Researcher: An arginine on a strand of bacterial small ribosomal subunit protein bS16 meets both chains of this antibody Fv.

The target sequence is: MSVKIRLARRGAKKKPFYRIVAADVESPRDGKFLESVGTYDPMVEPAAIILNEERIRYWMGEGATPTTTVKSILKKQGFSSNPA

The starting design is: VH: EVQLVESGGGLVQPGGSLRLSCAASGFTVSISDMNWVRQAPGKGLEWVGEIKSKYKSSTTHYAESVKGRFTISRDDSKNSLYLQMNSLKTEDTAVYYCARFMPEYSDSSGGHLTGAPWGQGTTVTVSS VL: DIVMTQTPLSLSVTPGQPASISCKSSQSVVDFIGIIKLNWVLQKPGQSPQRLIYDASYRSSGVPDRFSGSGSGTDFTLKISRVEAEDVGVYYCMQDKDLTTFGQGTKLEIK

Predicted structure:
């Protein structure tokens, strides 16, 4: 399974508001998007980040890997794959 | 191209049972949240229920008007969604649609858009 | 259940004129991560429903830019800047934040 946790924009518009999504990068079908697990708004200061940490842990436990940008977002938010 | 096709509608007496089918093509049903929506003659759209993707444990939810009588299921090997309708009432008379409600998104590869397709519908008539 | 209330339930519009449809929800339709789970759906005569707007304000692919959606929280508006003959049909708002519910529909006719 080649699932990434990455940023996505709404539709074809290139606005700077992002969903954080689990996506199957190898799927040849409409259905690459598996689940929305957060949002990132860089147009506000400080940048607004909302995470569904439970769902992010689920996907990472299934072998999903975050992109470099998402890794940076998770680090800024203090995300831990194994919460105490 | 993403497509949904409903079948299995027909005439049935009150108290009877009927199973509707929804065949999907162009996407994998088991990885999507799927919905049934109905429309009584001359009336508006009414949500019937949902089955969540396998990544959300395939959890089902129903409208209060059908809870306990209707069951949604999925057959991954046939890429198909089903609606089992029991204890049918005359108010269940409607066109039944299956649908996928998904936002659109684009990625760096040129925008794979996730559509929100509706099928063409199948008619259920519950009458003495 | 989140109740979706549309006004008006029917409207008749001269071609080329604007139209506006209101949708109010009984509760917020903004989900846990800040996405506004509000959609607009059009059912043209004799056709299956089709989505026009998702996330309150984003047009689906292929939808003309004369359609626009706005609002947040519980108050939403669909506007058609210049109504055309092919816009005839019934417009529904729907939320999918907590289960799914539809407004009553607004029938748009050309006069």
């Amino acid at each position: 399974m080649s699932v990434k946790i990455r940023l996505a924009r709404r539709g074809a518009k290139k606005k700077p508001f992002y969903r954080i999504v689990a996506a199957d990068v190898e799927s040849p079908r409409d259905g690459k998007f598996l689940e929305s697990v957060g949002t990132y708004d860089p147009m506000v200061e400080p940048a607004a980040i909302i995470l569904n940490e439970e769902r992010i842990r689920y996907w990472m436990g299934e072998g999903a890997t975050p992109t470099t940008t998402v890794k940076s977002i998770l680090k800024k938010q203090g995300f831990s794959s194994n919460p105490a | 191209e993403v497509q949904l096709v409903e079948s299995g509608g027909g005439l049935v007496q009150p108290g009877g049972s009927l199973r509707l089918s929804c065949a999907a093509s162009g996407f994998t049903v088991s990885i999507s949240d799927m919905n049934w929506v109905r429309q009584a003659p001359g009336k508006g759209l009414e949500w019937v229920g949902e089955i969540k993707s396998k990544y959300k444990s395939s959890t089902t939810h129903y409208a209060e008007s059908v809870k306990g009588r209707f069951t949604i299921s999925r057959d991954d090997s046939k890429n198909s969604l089903y609606l089992q309708m029991n204890s049918l009432k005359t108010e269940d008379t409607a066109v039944y649609y299956c649908a996928r409600f998904m936002p659109e998104y684009s990625d760096s590869s040129g925008g794979h858009l996730t559509g929100a397709p509706w099928g063409q519908g199948t008619t259920v008539t519950v009458s003495s | 259940d989140i109740v979706m209330t549309q006004t008006p339930l029917s409207l008749s519009v001269t071609p080329g004129q604007p139209a506006s449809i209101s949708c109010k929800s009984s509760q917020s339709v903004v989900d846990f991560i800040g996405i506004i789970k509000l959609n607009w759906v059009l059912q043209k005569p004799g056709q299956s429903p089709q989505r026009l707007i998702y996330d309150a304000s984003y047009r689906s692919s292929g939808v003309p830019d004369r359609f626009s959606g706005s609002g947040s929280g519980t108050d939403f508006t669909l506007k058609i800047s210049r109504v055309e003959a092919e816009d005839v049909g019934v417009y529904y708002c729907m939320q999918d934040k907590d289960l799914t519910t539809f407004g009553q529909g607004t029938k748009l006719e050309i006069k």

How does the binder sit around that arginine?

Modeller: That is target R19, which lies against CDR-H3, CDR-L1 and CDR-L2. The site also includes target R6 and R10, and hydrophobic residues such as F33, L34 and W59. Every structure and binding effect here is a computational prediction, with no experimental measurement behind it. Numbering is sequential along each chain.

Researcher: VL I35, in CDR-L1, rests against target R19 and T39. Is the predicted effect of I35Q on affinity positive, negative or null?

Modeller: Strongly negative, so the start remains the working design. The candidate has no reliable pose from which to read contacts. Glutamine's polar amide is probably a poor replacement for a branched hydrocarbon against those side chains.

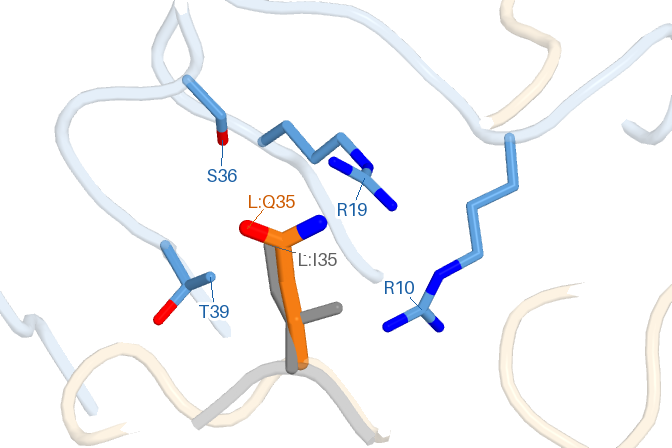
VL I35Q is laid onto the starting pose near target R10, R19, S36 and T39, with the old side chain gray, the new one orange and target residues blue. In every panel, a dashed line is a polar contact in that particular model; a bond that most other predictions lack is treated as absent in the text.

Researcher: VL D55, in CDR-L2, touches target R10 and forms salt bridges with R10 and R19. Does D55E push the modelled affinity up or down?

Modeller: Up, and D55E enters the working design. Glutamate keeps both salt bridges and the packing, while VH Y105 gains a contact with target R19. The extra methylene may let the carboxylate sit more comfortably between the two arginines.

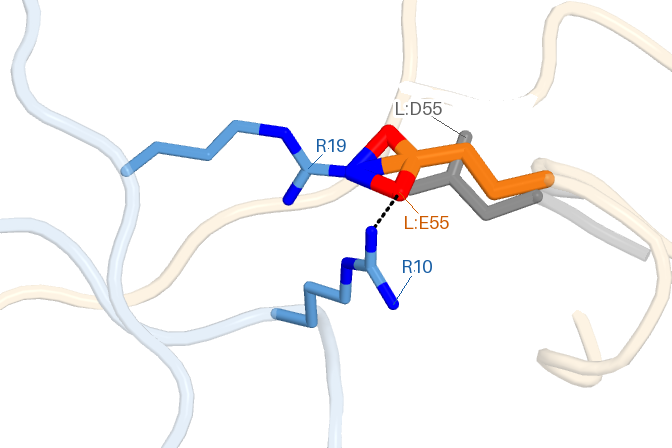
VL D55E is shown with target R10 and R19.

Researcher: Back at VL I35, beside target R19 and T39, would I35R strengthen the binder's grip?

Modeller: No, the predicted grip is far weaker, and I35 stays. The complex cannot be placed with confidence. A positive charge beside target R19 may be repelled, but neutral glutamine also does badly, so lost hydrophobic packing is the likelier shared cause.

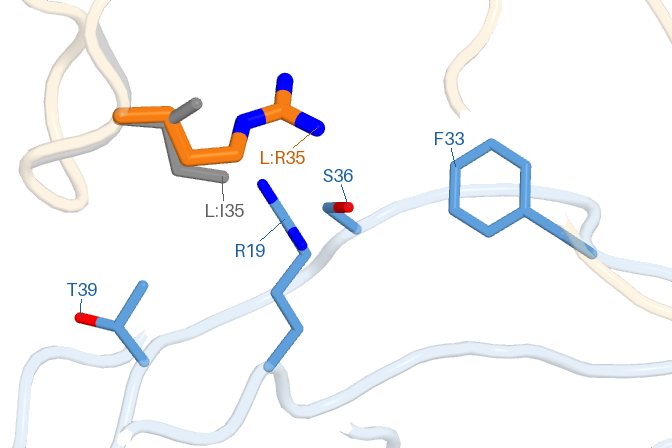
VL I35R is laid onto the earlier pose near target R19, F33, S36 and T39.

Researcher: VL E55 now pairs with target R10 and R19. Should the E55Q candidate bind worse than the working design?

Modeller: Yes, it is predicted to be far worse, and no dependable pose emerges. Glutamine has nearly the shape of glutamate but no charge, which suggests that the arginine pair needs a negative partner.

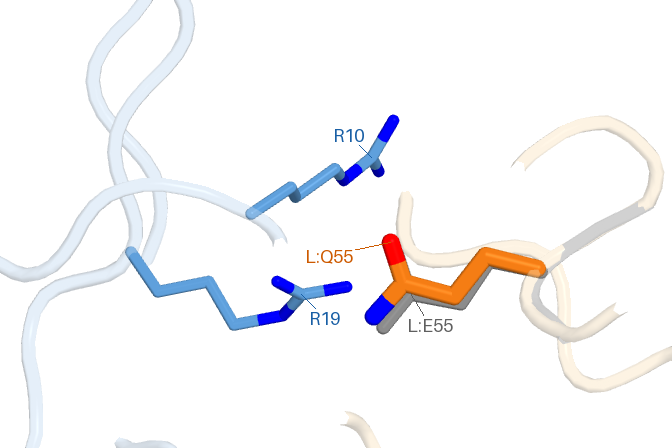
VL E55Q is overlaid on the earlier pose beside target R10 and R19.

Researcher: VH I31, in CDR-H1, leans on target L34. What is the predicted binding consequence of I31W?

Modeller: Decline. Tryptophan still touches target L34 and also reaches G31, so the contacts alone do not explain it. The indole may be too bulky to sit well along this loop, and isoleucine stays.

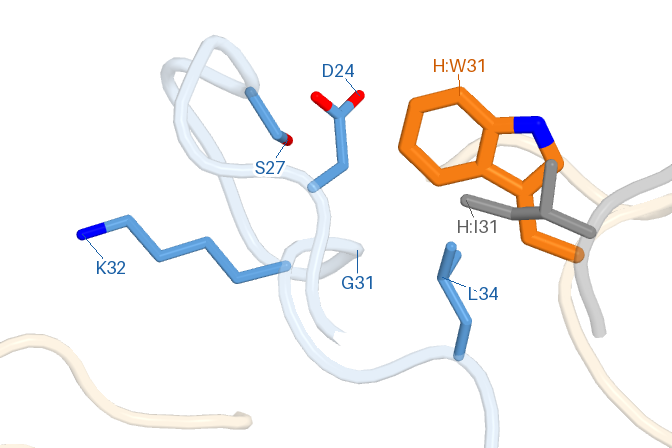
VH I31W is shown with target residues including G31, K32 and L34.

Researcher: VH Y55, in CDR-H2, lies against target L34 and W59 and has a backbone hydrogen bond to target R55. Might Y55G bind more poorly?

Modeller: Yes, much poorer binding is expected, with no trustworthy pose. Glycine removes the ring that covers this hydrophobic patch and also makes the backbone more flexible. Either change could contribute.

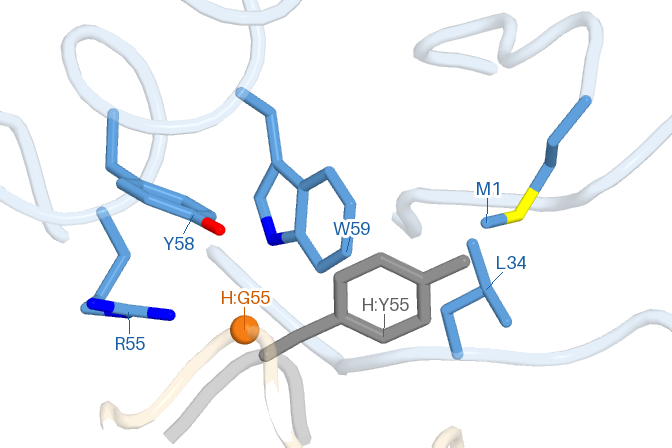
VH Y55G is shown with target M1, L34, R55, Y58 and W59.

Researcher: VH Y105, in CDR-H3, contacts target A8, R19 and F33, and hydrogen bonds to R19 and S36. Is the computed effect of Y105F on affinity positive, negative or null?

Modeller: About null, so the working design is unchanged. Phenylalanine keeps target A8 and F33 but gives up both hydrogen bonds and the R19 packing. The hydroxyl seems to bring little net benefit, perhaps because its bonds only repay the cost of leaving water.

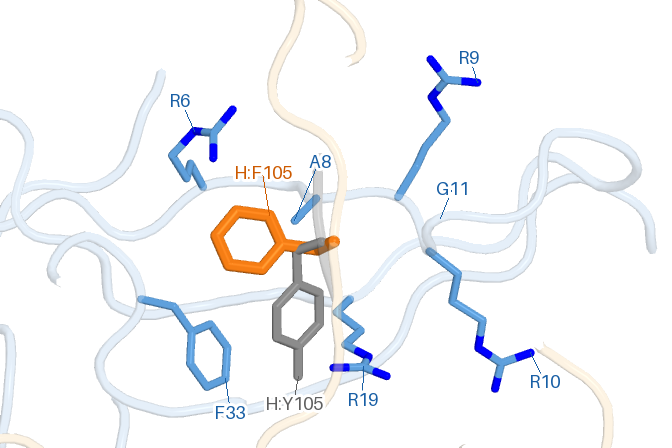
VH Y105F appears among target residues including A8, R19 and F33.

Researcher: VH L113, also in CDR-H3, only grazes target D30 and G31. Does L113E move the predicted affinity up or down?

Modeller: Neither direction, it seems, and leucine stays. Glutamate hydrogen bonds to the backbone of target G31 and lies against D30, bringing two negative charges together. The new bond and the repulsion may roughly cancel.

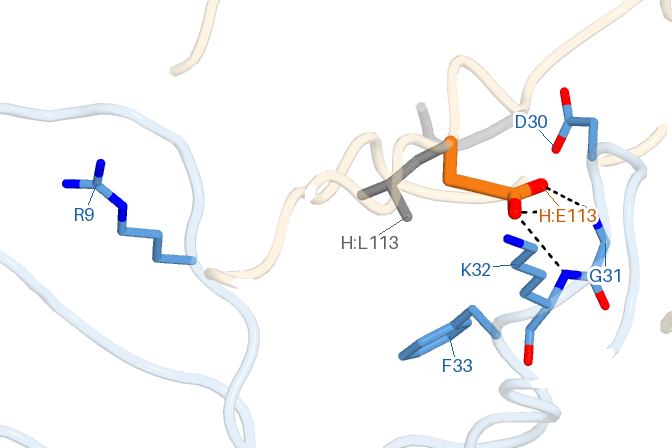
VH L113E is shown with target R9, D30, G31, K32 and F33.

Researcher: VH K56, in CDR-H2, sits against target E35. Would K56W tighten the binder's hold?

Modeller: No, it loosens the modelled hold. Tryptophan touches both target E35 and R55, but removes a positive charge near an acid. Lysine may benefit from that attraction even without a defined salt bridge.

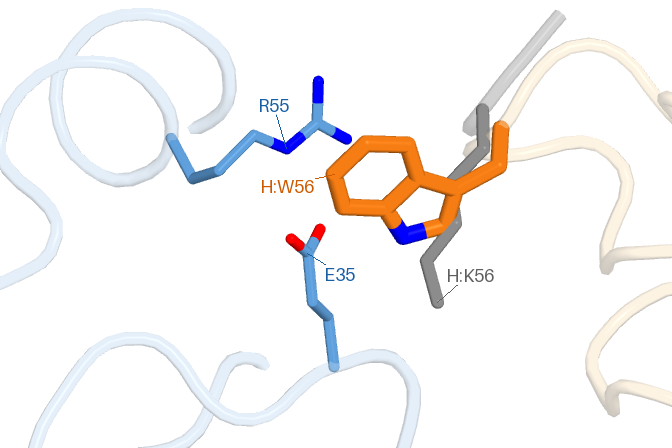
VH K56W is shown beside target E35 and R55.

Researcher: K56Y replaces that same VH lysine next to target E35 with a smaller, more polar ring than tryptophan's. Should it bind worse than the working design?

Modeller: Yes, it is computed to be worse. Tyrosine hydrogen bonds to target E35 and contacts both E35 and R55. Both aromatics add contacts yet rank below lysine, which suggests that charge or flexibility matters more here than added surface. K56 stays.

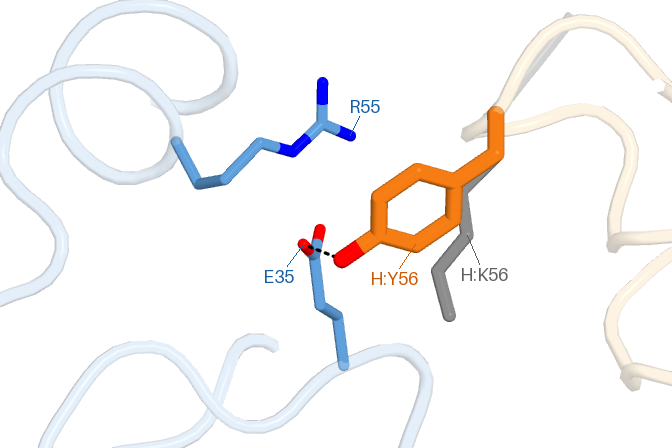
VH K56Y is shown beside target E35 and R55.

Researcher: Take VH Y105 again, with its packing against target A8, R19 and F33 and its hydrogen bonds to R19 and S36. What verdict describes the predicted binding consequence of Y105L?

Modeller: Improvement. Y105L joins the working design. Leucine lies against target R10, R19 and F33, without the hydrogen bonds. Since phenylalanine makes no difference, removing the hydroxyl is unlikely to explain the gain. A smaller, branched side chain probably fits better among the arginine stems and the target's ring.

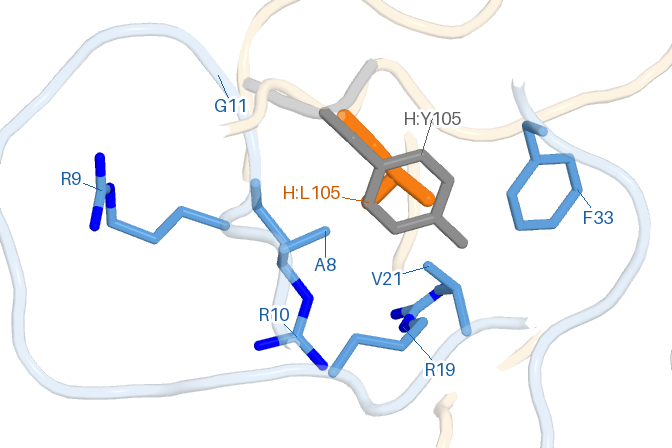
VH Y105L appears among target residues including A8, R10, R19 and F33.

Researcher: VL Y54, a framework residue, touches target R10 and hydrogen bonds to the backbone of G11. Might Y54Q be expected to bind more poorly?

Modeller: No, predicted binding is similar, and tyrosine is retained. Glutamine only brushes target R10 and G11. Elsewhere, VH P103 gains a contact with target F33, VH L113 loses its own, and VH D107 loses its salt bridge to target R6. These changes do not readily explain the even result.

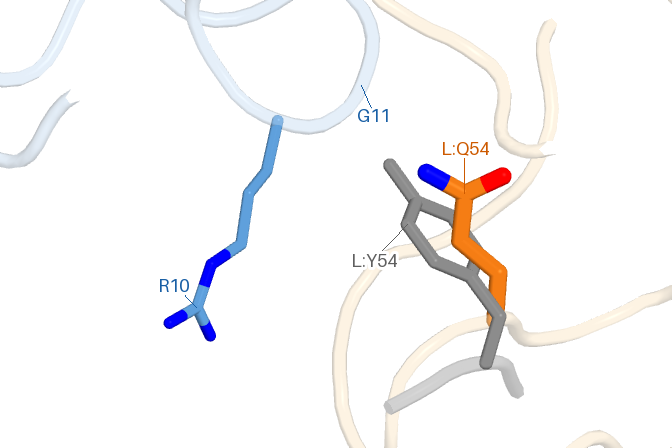
VL Y54Q is shown with target R10 and G11.

Researcher: VH E104, in CDR-H3, makes a backbone-to-backbone hydrogen bond with target G11. Is the modelled effect of E104S on affinity positive, negative or null?

Modeller: Negative, by a wide margin. Serine holds no lasting contact with the target, VH L105 leaves target R10, and the salt bridge from VH D107 to target R6 disappears. Serine could in principle make the same backbone bond, so the glutamate side chain may act indirectly, through loop shape or attraction to this basic surface.

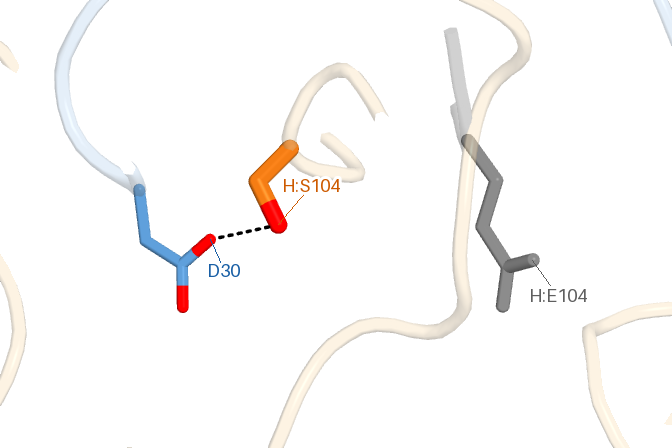
VH E104S is shown near target D30, with the earlier binder laid onto the new pose.

Researcher: VH D107, further along CDR-H3, rests on target R6 and forms salt bridges with R6 and K32 in the working design. Does D107R send the predicted affinity up or down?

Modeller: Far down, and the pose is too uncertain to interpret. Reversing the charge would put an arginine next to two positive target side chains, so repulsion is a likely cause.

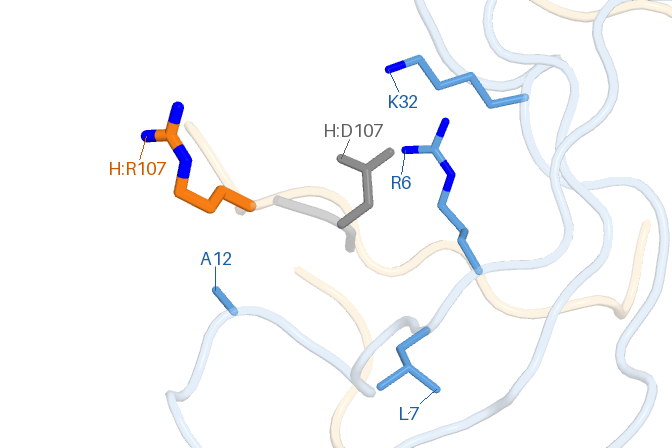
VH D107R is laid onto the earlier pose near target R6, L7, A12 and K32.

Researcher: VH M102, in the same loop, contacts target F33. Would M102N strengthen the grip?

Modeller: No, it weakens the predicted grip. Asparagine finds no stable partner on the target, and the binder shifts. VH I31 loses target G31, VH R100 loses its salt bridge to target D30, and VH E104 loses its backbone bond to target G11. Methionine against the aromatic ring may help seat the loop in a way that a short polar residue cannot.

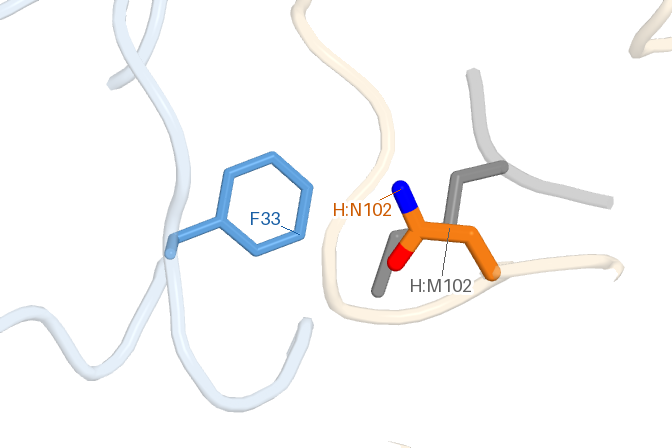
VH M102N is shown with target F33.

Researcher: VL E55 still bridges target R10 and R19. Should the E55F candidate bind worse than the working design?

Modeller: Yes, far worse in the prediction, with no credible pose. Aromatic rings can stack on arginine, but that does not appear to replace the salt bridges. Together with glutamine's result, this points to a need for a carboxylate.

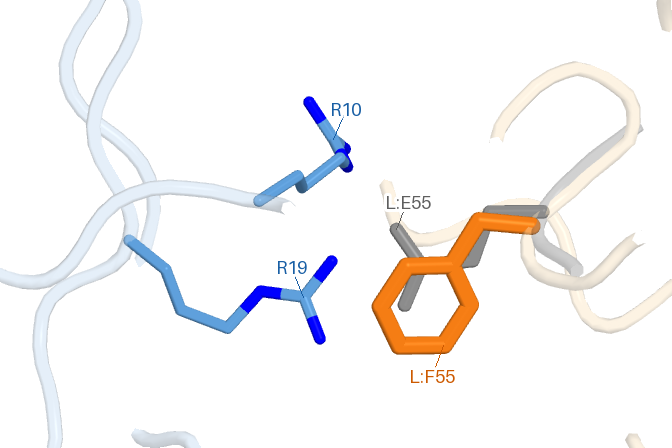
VL E55F is overlaid on the earlier pose beside target R10 and R19.

Researcher: VH D107 pairs with target R6 and K32. What is the expected binding consequence of D107E?

Modeller: Decline. Glutamate only skims target R6 and R9, the salt bridges are gone, and VH I31 loses its contact with target G31. Keeping the charge costs less than reversing it, but length seems to matter too, so aspartate stays. The same lengthening helps at VL position 55, which suggests that each acid has to match the distance to its partners.

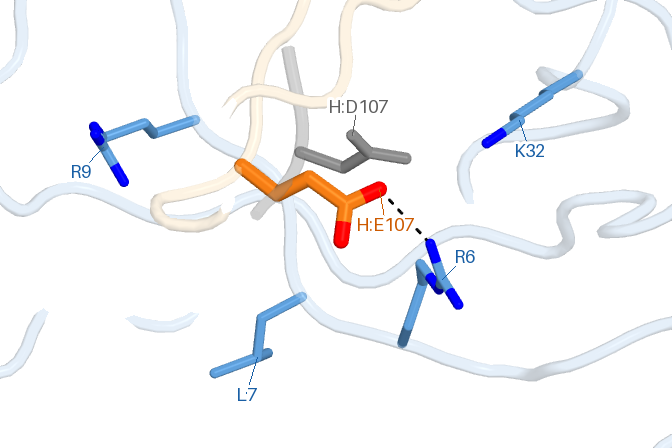
VH D107E is shown with target R6, L7, R9 and K32.

Researcher: VL F32, in CDR-L1, lies against target N52. Might F32E bind more poorly?

Modeller: No, it is expected to bind better, and the substitution is carried forward. Glutamate hydrogen bonds to target N52. That polar amide probably suits a hydrogen bond acceptor better than it suits a hydrophobic ring.

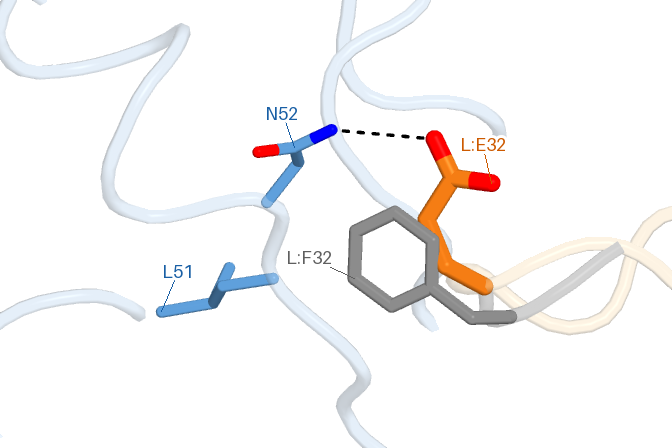
VL F32E is shown with target L51 and N52.

Researcher: Which design ranks best overall?

Modeller: The one carrying VH Y105L and VL F32E/D55E. It is predicted to bind far better than the start, and its interface is modelled with confidence.

Its sequence is: VH: EVQLVESGGGLVQPGGSLRLSCAASGFTVSISDMNWVRQAPGKGLEWVGEIKSKYKSSTTHYAESVKGRFTISRDDSKNSLYLQMNSLKTEDTAVYYCARFMPELSDSSGGHLTGAPWGQGTTVTVSS VL: DIVMTQTPLSLSVTPGQPASISCKSSQSVVDEIGIIKLNWVLQKPGQSPQRLIYEASYRSSGVPDRFSGSGSGTDFTLKISRVEAEDVGVYYCMQDKDLTTFGQGTKLEIK

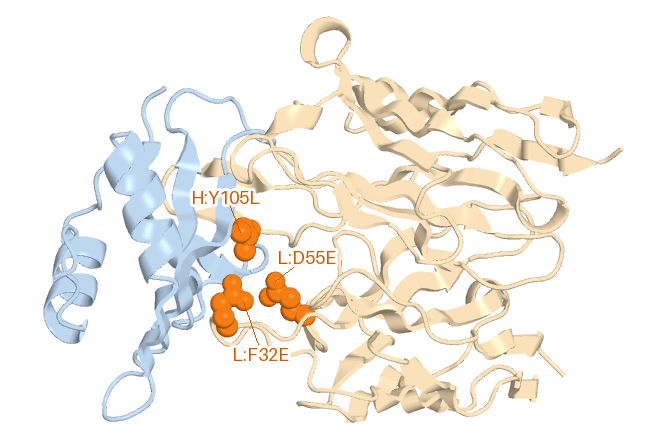
The whole final complex is shown with the target pale blue, the binder pale orange, and the side chains of VH Y105L and VL F32E/D55E as orange spheres.

Researcher: What does this target want from a binder?

Modeller: The predictions favor acids of suitable length facing its arginines: glutamate at VL 55 for target R10 and R19, and aspartate at VH 107 for target R6. They also favor keeping VH E104, in the stretch of CDR-H3 that pairs with the target backbone, along with VH K56 beside target E35 and a glutamate at VL 32 to hydrogen bond with target N52.

Around these, they favor hydrophobic side chains matched to the space: VL I35 against target R19 and T39, VH L105 against target R10 and F33, and VH Y55 over target L34 and W59. Methionine is preferred to asparagine at VH 102, although its contact with target F33 is not evident in the final model. VH 113 and VL 54 each tolerate the one substitution tried.

The largest predicted losses come from neutralizing VL E55 or VH E104, reversing the charge of VH D107, making VL I35 polar or charged, and stripping the side chain from VH Y55. Aromatics at VH 56 and tryptophan at VH 31 are also best avoided, since they touch more of the target yet are predicted to bind less well.